Our target was a DUF3303 domain-containing protein from Actinomycetes, and the sequence shown may be only one domain of it. The binder was a nanobody, a single antibody domain that reaches its target mainly through three loops, CDR1, CDR2 and CDR3. The structures and the binding outcomes in this talk were all computed; nobody measured them.

Target sequence: MRVCLKVQIPVEAGNKAIMEGGMPKQLKSAMDELKPEAVYFFPQDGMRSMMFFFDLKNTASIPTLVEPLFEGLNAKVDITPAMNFDDLMSGMKTLQNHR

Starting binder sequence: QVQLVESGGGPVEAGGSLRLSCAASGRTDSNFAMAWFRQAPGKEREFLSVLWWSSGSTSIADSVKGRFTMSRDPAKITVYLQMNGLKPEDTAVYYCAAPRYVSDGKYPDLIWEVDWGQGTQVTVSS

This is the structural model for those sequences.
């Protein structure tokens, strides 16, 4: 299932992670594990923010994905189902067939 | 590699002040910030402050805000930690850290390494 994982890191926790050298490893590990189709980085709400769009194959994997972000970075984490354009068109075709 | 030498530590009475220095040398062209950490015996290393070279901006950890300040020598790659109102719980080895960009070919600007100094001892007597 395609999802958006949004992560926002508080300023002090992000500064510490950068200066300890842990954040490059954590970010690289996430890229390698998730194999996201798209990743975006932006400042939002006064925090270093990022979005990963990827295929979440099993919800049982959510704790291993998010608990390190909560515990290690004190991060705000959101996971939401997402549709690309093809997903939306496929869903609209199914909706049309139910009418 | 960035080579870092901390100095200015030593014994001090509670309520006193110290100014730590960290001088950087070697390959400093990819170094983008300097930071201070400390480690008390039997405890994890604690982040204290960062100074970003590009803006000159500093951030100070909440635990020491109002007592510690970080600054730089504009003519040198040297940073200072001014420590005021020292308490026995400030007793620790104080380290400076220097992150620098490294090339990896896949994720430029996502990869950096951190060089550490040897540390300088600060001992605050009651």
């Amino acid at each position: 299932m395609r999802v958006c994982l949004k992560v926002q890191i508080p300023v002090e926790a992000g500064n510490k992670a950068i200066m300890e050298g842990g954040m490059p490893k954590q970010l690289k590990s996430a890229m390698d594990e998730l194999k996201p189709e798209a990743v975006y980085f932006f400042p939002q709400d006064g925090m270093r923010s990022m979005m990963f769009f990827f295929d979440l194959k099993n919800t049982a994997s959510i704790p291993t994905l998010v608990e390190p972000l909560f515990e290690g970075l004190n991060a705000k984490v959101d996971i939401t189902p997402a549709m690309n354009f093809d997903d939306l068109m496929s869903g609209m075709k199914t909706l049309q067939n139910h009418r | 590699q960035v080579q870092l030498v901390e100095s200015g530590g030593g014994p001090v009475e509670a309520g006193g002040s110290l100014r730590l220095s960290c001088a950087a040398s070697g390959r400093t062209d990819s170094n983008f910030a300097m930071a201070w950490f400390r480690q008390a015996p039997g405890k994890e290393r604690e982040f204290l402050s960062v100074l970003w070279w590009s803006s000159g901006s500093t951030s100070i950890a909440d635990s020491v805000k109002g007592r510690f300040t970080m600054s730089r020598d504009p003519a040198k790659i040297t940073v200072y930690l001014q420590m005021n109102g020292l308490k026995p719980e400030d007793t620790a080895v104080y380290y400076c850290a220097a992150p620098r960009y490294v090339s990896d070919g896949k994720y430029p600007d996502l990869i950096w390494e951190v060089d550490w100094g040897q540390g300088t001892q600060v001992t605050v007597s009651s």

Binder residues were numbered sequentially along the chain.

The site was largely a helical surface on the target. Its middle was greasy, with I18, M19, M23 and P24, while E12, N15, K16 and E20 brought charge and polarity. In the starting model, the binder's F32, A33 and A35 from CDR1 and V50 and W52 from CDR2 covered much of that middle. From CDR3, P99 and V114 packed against M19, and W112 reached I18, M23 and P24. The binder's D62 sat close to the target's E12, two negative charges near each other. That was our first running best.

## Candidate 1: L110V with W112K

Both substitutions fell in CDR3. L110 only grazed the target's P24. W112 did far more, packing on I18, M23 and P24 while its side chain hydrogen-bonded to the backbone of I18.

The short version for L110V with W112K: likely much worse binding. The running best stayed put. Neither new side chain could be placed with confidence. One plausible reason is that lysine brought a positive charge toward a region already holding the target's K28, but the pair was never separated here.

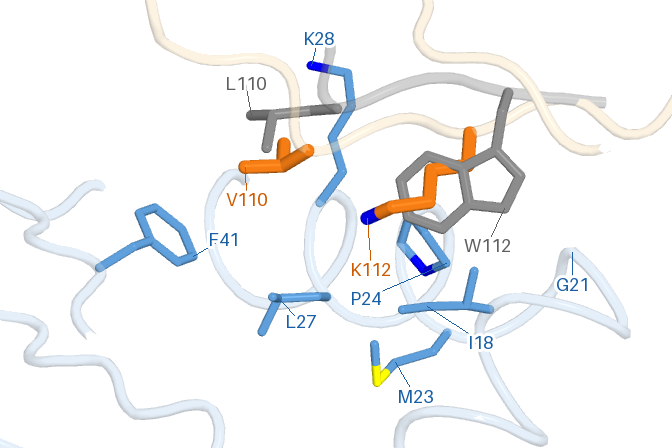
Close-up of W112K and L110V near the target's I18, P24 and K28, with old side chains in gray, new ones in orange and target residues in blue. Here and below, any dashes link polar atoms that lie close in one sampled model; the description keeps to bonds found in a majority of the models.

## Candidate 2: Y107P with W112V

Again two CDR3 positions. Y107 packed on the target's M31, and W112 still had its packing and its hydrogen bond at I18.

Against the target, this variant was predicted to perform worse than the running best, so it was not carried forward. The model gave no reliable position for P107 or V112. Valine's side chain cannot hydrogen-bond, which may have contributed, though the loss of Y107 could have mattered too.

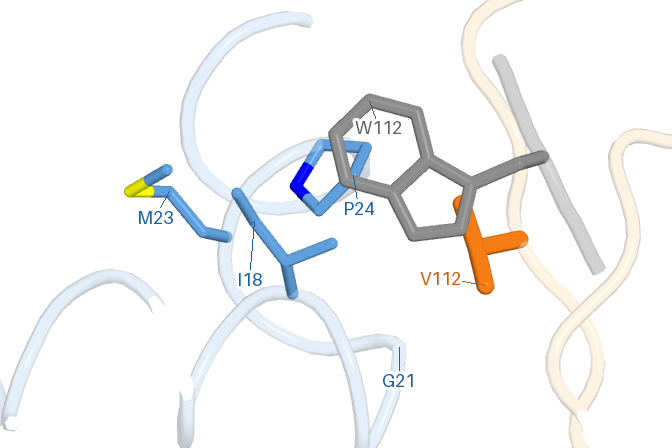
Close-up of W112V beside the target's I18, M23 and P24.

## Candidate 3: S59F with Y101W

S59, in CDR2, lightly touched the target's N15. Y101, in CDR3, had no lasting contact with the target.

Let's talk about S59F with Y101W. The prediction was that it helped binding, and plainly so; both substitutions were carried forward. F59 now packed on V11 and E12, while W101 still held no steady contact. Elsewhere, the binder's I111 gained packing on P24. The added nonpolar surface of phenylalanine probably suited V11, but the pair arrived together, so the credit stayed shared.

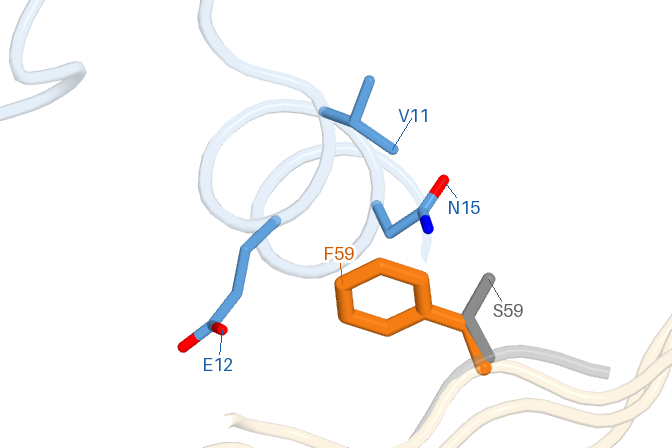
Close-up of S59F with the target's V11, E12 and N15.

## Candidate 4: V50I with F59K

Both substitutions were in CDR2. V50 packed on the target's N15 and M19, and the newly arrived F59 packed on V11 and E12.

Predicted change in binding: a large decrease. The running best kept V50 and F59. Neither replacement had a dependable modelled position. Lysine might have been expected to like E12, yet it gave up phenylalanine's nonpolar ring beside V11, a likely cost. How much V50I added could not be told.

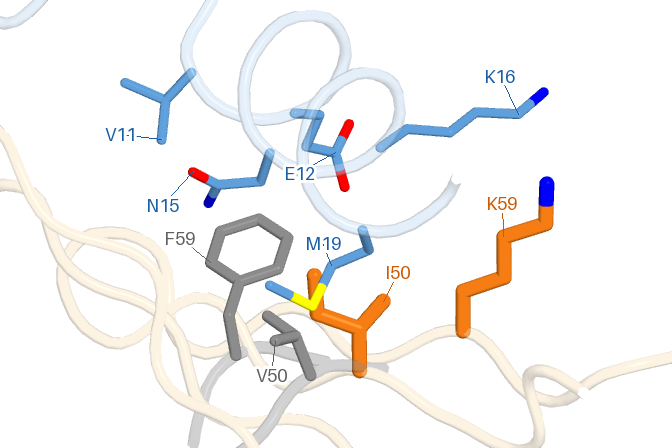
Close-up of V50I and F59K around the target's V11, E12, N15 and M19.

## Candidate 5: P108R with W112K

P108, in CDR3, had no steady target contact. W112 still packed on I18, M23 and P24 and bonded to the backbone of I18.

The short version for P108R with W112K: likely much worse binding, and the running best was unchanged. Both new side chains lacked a trustworthy placement. Two added positive charges near the target's K28 may have been unwelcome, an inference that also fits the earlier lysine at 112.

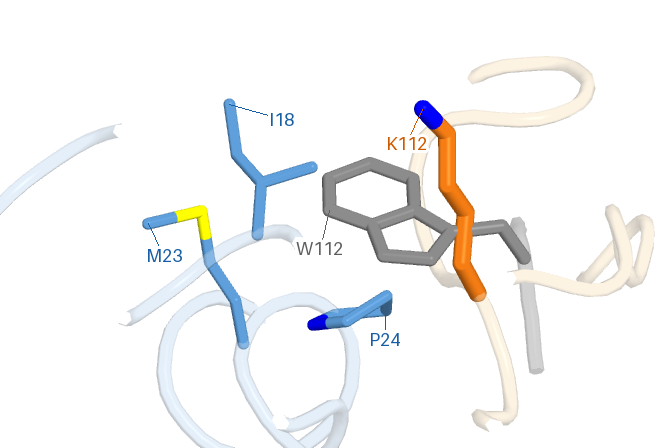
Close-up of W112K laid onto the earlier design's pose, with the target's I18, M23 and P24.

## Candidate 6: F59Q

This one was a single substitution in CDR2, replacing the phenylalanine that packed on the target's V11 and E12.

Against the target, the F59Q variant was predicted to perform far worse than the running best, which therefore kept F59. Q59 did form a hydrogen bond to N15, but the packing on V11 and E12 was gone. The likely lesson was that one polar contact did not repay the lost nonpolar surface.

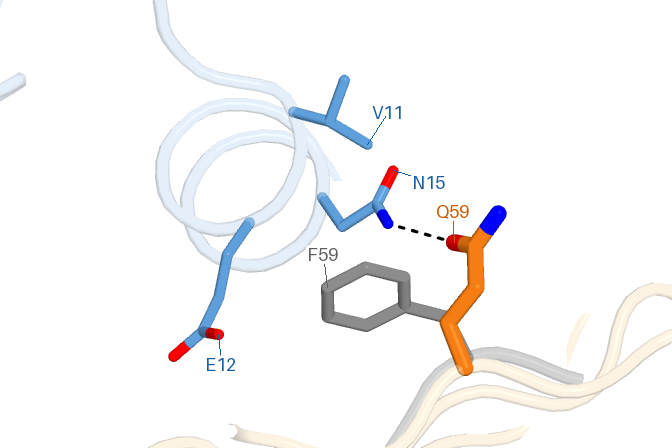
Close-up of F59Q with the target's V11, E12 and N15.

## Candidate 7: W52D with A97S

W52, in CDR2, packed on the target's I18 and M19. A97, in CDR3, made only a slight contact with M19.

Let's talk about W52D with A97S. It was predicted to hurt binding badly, and the running best carried on without it. Neither D52 nor S97 could be placed confidently. Swapping a large aromatic side chain for a small, negatively charged one beside I18 and M19 was a likely problem, although A97S was not tested alone.

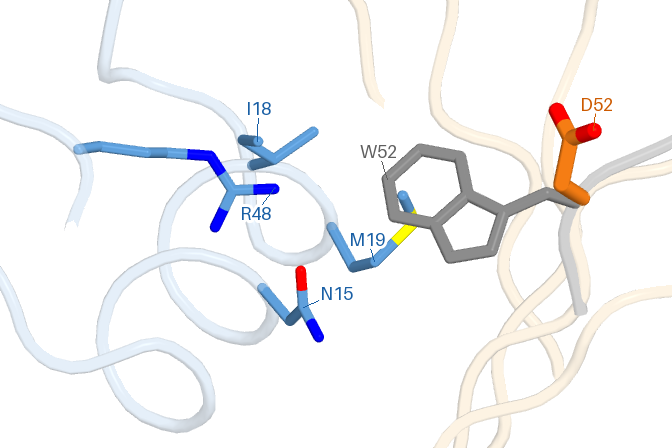
Close-up of W52D laid onto the earlier design's pose, near the target's I18 and M19.

## Candidate 8: F59D with V114I

F59 was the CDR2 residue on V11 and E12. V114, in CDR3, packed on the target's M19.

Predicted change in binding: another large decrease, so both original residues stayed in the running best. The model was unsure where either new side chain sat. Aspartate at 59 would have put a negative charge near the target's negative E12 while removing the aromatic ring. That probably hurt, but V114I may have played its own part.

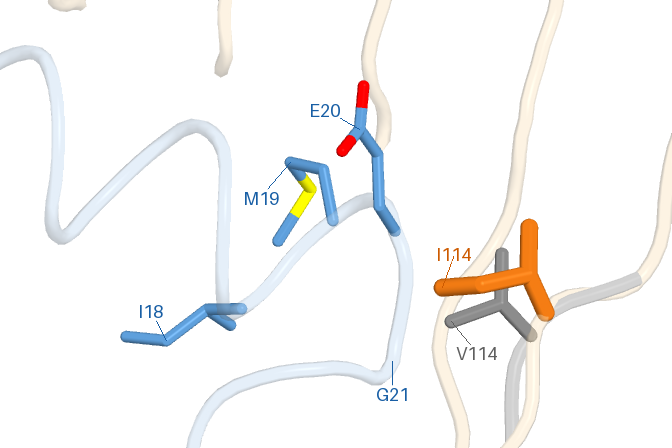
Close-up of V114I near the target's M19 and E20.

## Candidate 9: F59N

Position 59 came up once more, this time alone, with F59 still packing on V11 and E12.

The short version for F59N: likely worse binding. F59 remained in the running best. N59 made only a light contact with the target's N15, and the binder's I111 lost its packing on P24. Asparagine is smaller and polar, so the loss of nonpolar cover at V11 was the likeliest reason.

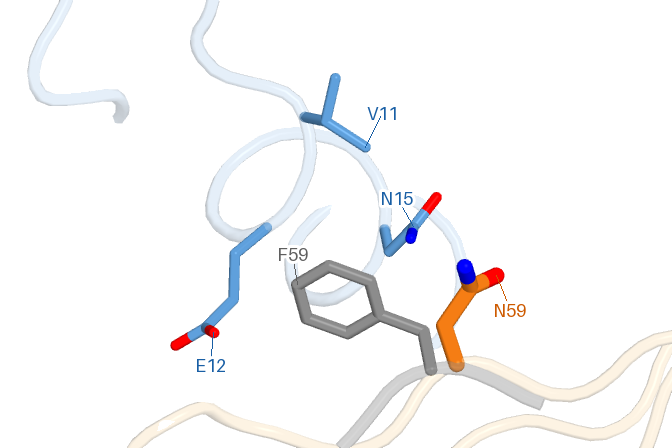
Close-up of F59N with the target's V11, E12 and N15.

## Candidate 10: V114L

V114, in CDR3, packed on M19, and here it was changed by itself.

Against the target, the V114L variant was predicted to perform far worse than the running best, and V114 was retained. L114 had no dependable position in the model. Both side chains are nonpolar, so polarity was not the issue; leucine's larger size may have been, though no contact confirmed it.

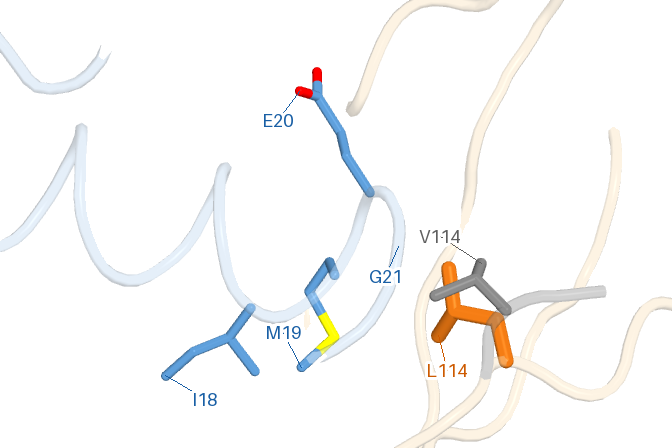
Close-up of V114L near the target's M19 and E20.

## Candidate 11: W112D

W112, in CDR3, packed on I18, M23 and P24 and hydrogen-bonded through its side chain to the backbone of I18. This substitution replaced it with a small acid.

Let's talk about W112D. It was predicted to help binding, a plain gain, and D112 entered the running best. Its side chain hydrogen-bonded to the backbone of the target's G22, and it packed on G21 and P24. I111 lost its contact with P24, yet the prediction still improved. A negative charge in the neighborhood of K28 was a plausible advantage, unlike the lysines tried here before.

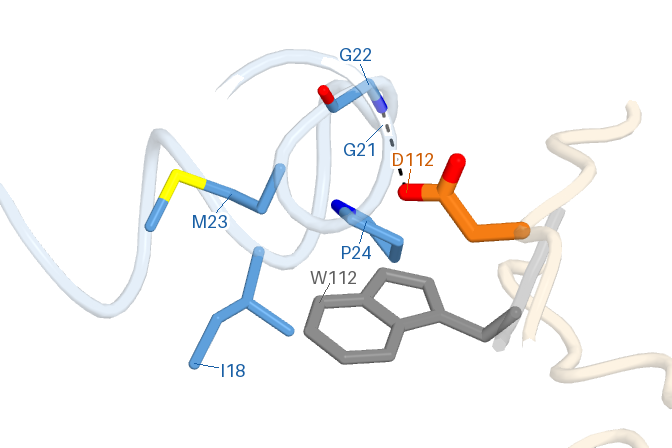
Close-up of W112D with the target's I18, G21, G22 and P24.

## Candidate 12: L110I

L110, in CDR3, still only skimmed the target's P24.

Predicted change in binding: essentially none. The running best kept L110. In the variant, the backbone of I110 hydrogen-bonded to the target's K28. Leucine and isoleucine are similar in size and both nonpolar, which probably explains the small effect.

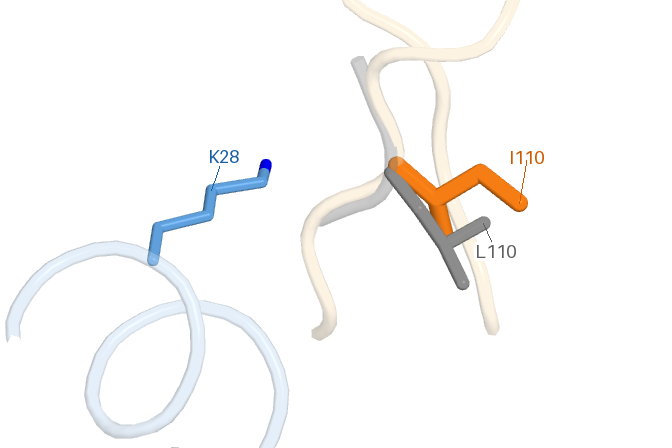
Close-up of L110I beside the target's K28.

## Candidate 13: F32A with L110Y

F32, in CDR1, packed on the target's I18, while L110 touched P24 only lightly.

The short version for F32A with L110Y: likely much worse binding, so neither was carried forward. Y110 looked busy, packing on P24 and K28 and hydrogen-bonding to K28. But A32 had no steady contact, W52 lost its packing on M19, and D112 lost both G21 and its bond to G22. Shrinking the aromatic at 32 was a likely contributor, even with new contacts at 110.

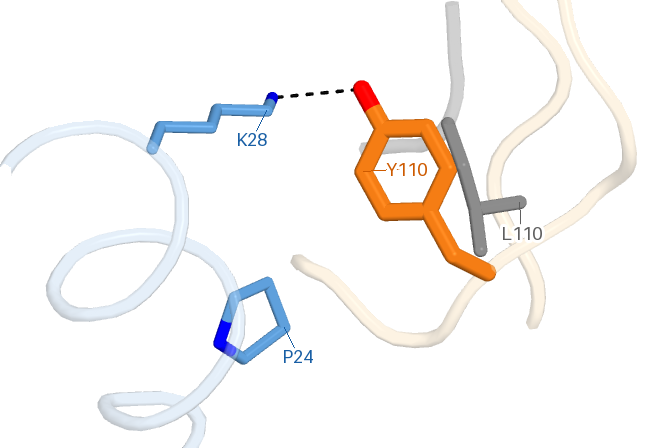
Close-up of L110Y with the old binder laid onto the new pose, beside the target's P24 and K28.

## Candidate 14: F32L

Here F32, the CDR1 residue on I18, was changed alone.

Against the target, the F32L variant was predicted to perform worse than the running best, and F32 stayed. L32 held no steady contact. W52 again lost M19, and D112 again lost G21 and G22, this time with L110 untouched. Leucine is nonpolar but not aromatic, so the ring itself probably mattered.

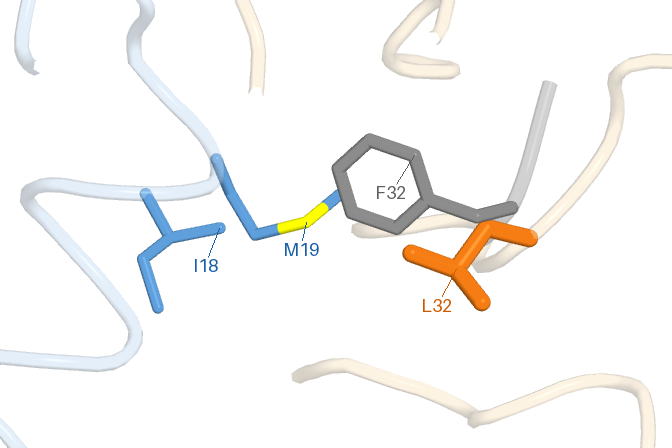
Close-up of F32L near the target's I18 and M19.

## Candidate 15: P99L with D112W

P99, in CDR3, packed on the target's M19. D112 packed on G21 and P24 and bonded to the backbone of G22; this substitution returned it to tryptophan.

Let's talk about P99L with D112W. It was predicted to hurt binding badly, leaving the running best as it was. Neither replacement had a confident position. Losing aspartate's charge was a likely cost, but P99L could have done much of the damage.

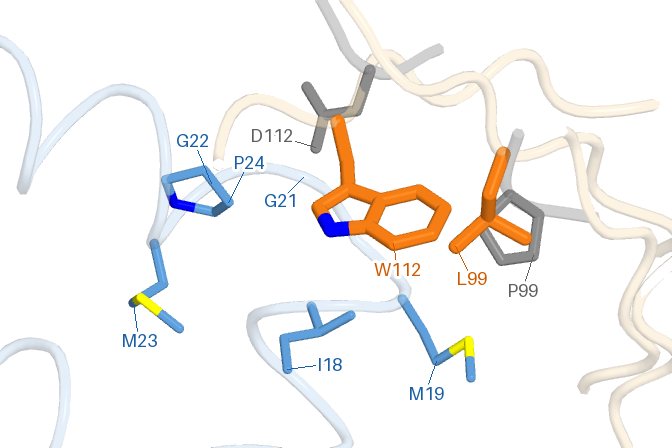
Close-up of D112W and P99L with the target's M19, G21, G22 and P24.

## Candidate 16: D112H

D112 was tested alone, starting from its contacts with G21 and P24 and its side-chain bond to G22's backbone.

Predicted change in binding: a decrease. D112 was kept. H112 packed on I18, G21 and P24, and its side chain bonded to the backbone of I18 instead of G22. Contact count alone would not have explained this; the loss of aspartate's negative charge may have.

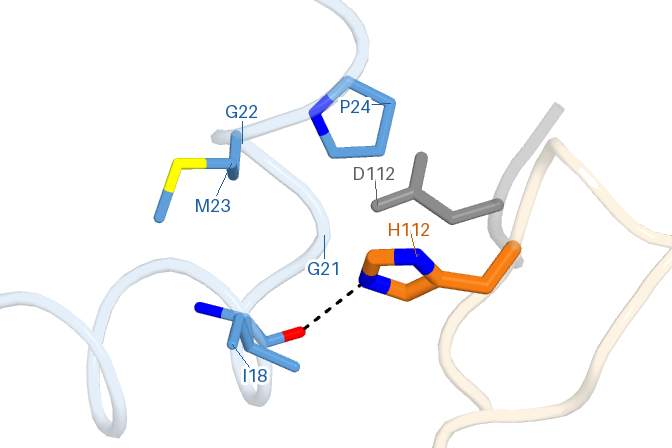
Close-up of D112H with the target's I18, G21, G22 and P24.

## Candidate 17: A33G with I111L

A33, in CDR1, packed on the target's M19. I111, in CDR3, had no steady contact in the running best.

The short version for A33G with I111L: likely better binding, by a plain margin, and both were carried forward. G33 only lightly touched M19, L111 lightly touched P24 and K28, and W101 gained packing on P24. That extra nonpolar contact may have helped, but the two substitutions were not separated.

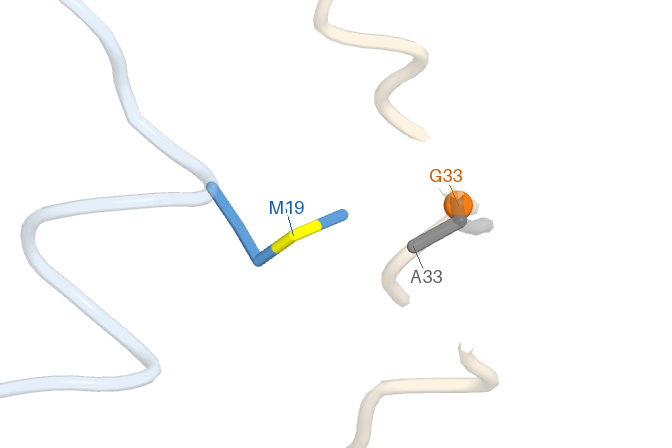
Close-up of A33G beside the target's M19.

## Where the design ended

That last candidate was the overall best, predicted to bind far better than the start. It carried S59F, Y101W, W112D, A33G and I111L.

Final binder sequence: QVQLVESGGGPVEAGGSLRLSCAASGRTDSNFGMAWFRQAPGKEREFLSVLWWSSGSTFIADSVKGRFTMSRDPAKITVYLQMNGLKPEDTAVYYCAAPRWVSDGKYPDLLDEVDWGQGTQVTVSS

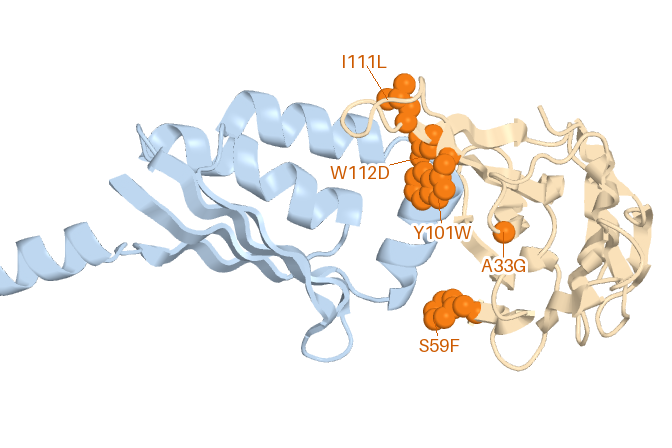
The whole final complex, with the target in pale blue, the binder in pale orange and the side chains that differ from the start as orange spheres.

## What this target wants from a binder

The predictions favored a nonpolar, largely aromatic core over I18 and M19. F32 belonged there: leucine alone was predicted to weaken binding. W52 covered the same patch, and replacing it with aspartate, alongside A97S, looked very costly. V114 seemed particular about size, since leucine alone fared far worse.

At position 59, they favored phenylalanine against V11 and E12. Glutamine and asparagine each lost ground alone, and lysine and aspartate did so in pairs. A hydrogen bond to N15 was no substitute.

At position 112, they favored a small acid that could reach the backbone of G22. Histidine alone was worse; lysine, valine and a return to tryptophan also failed, though always with a partner. Nearby, the final model showed D109 in a salt bridge with the target's K28, so negative charge suited this edge and added positive charge looked risky.

Position 110 tolerated leucine or isoleucine. The benefits of W101, G33 and L111 remained less certain, because each arrived in a pair. The broad advice was to protect the greasy center, place acids near K28, and not trade good packing for a lone polar contact.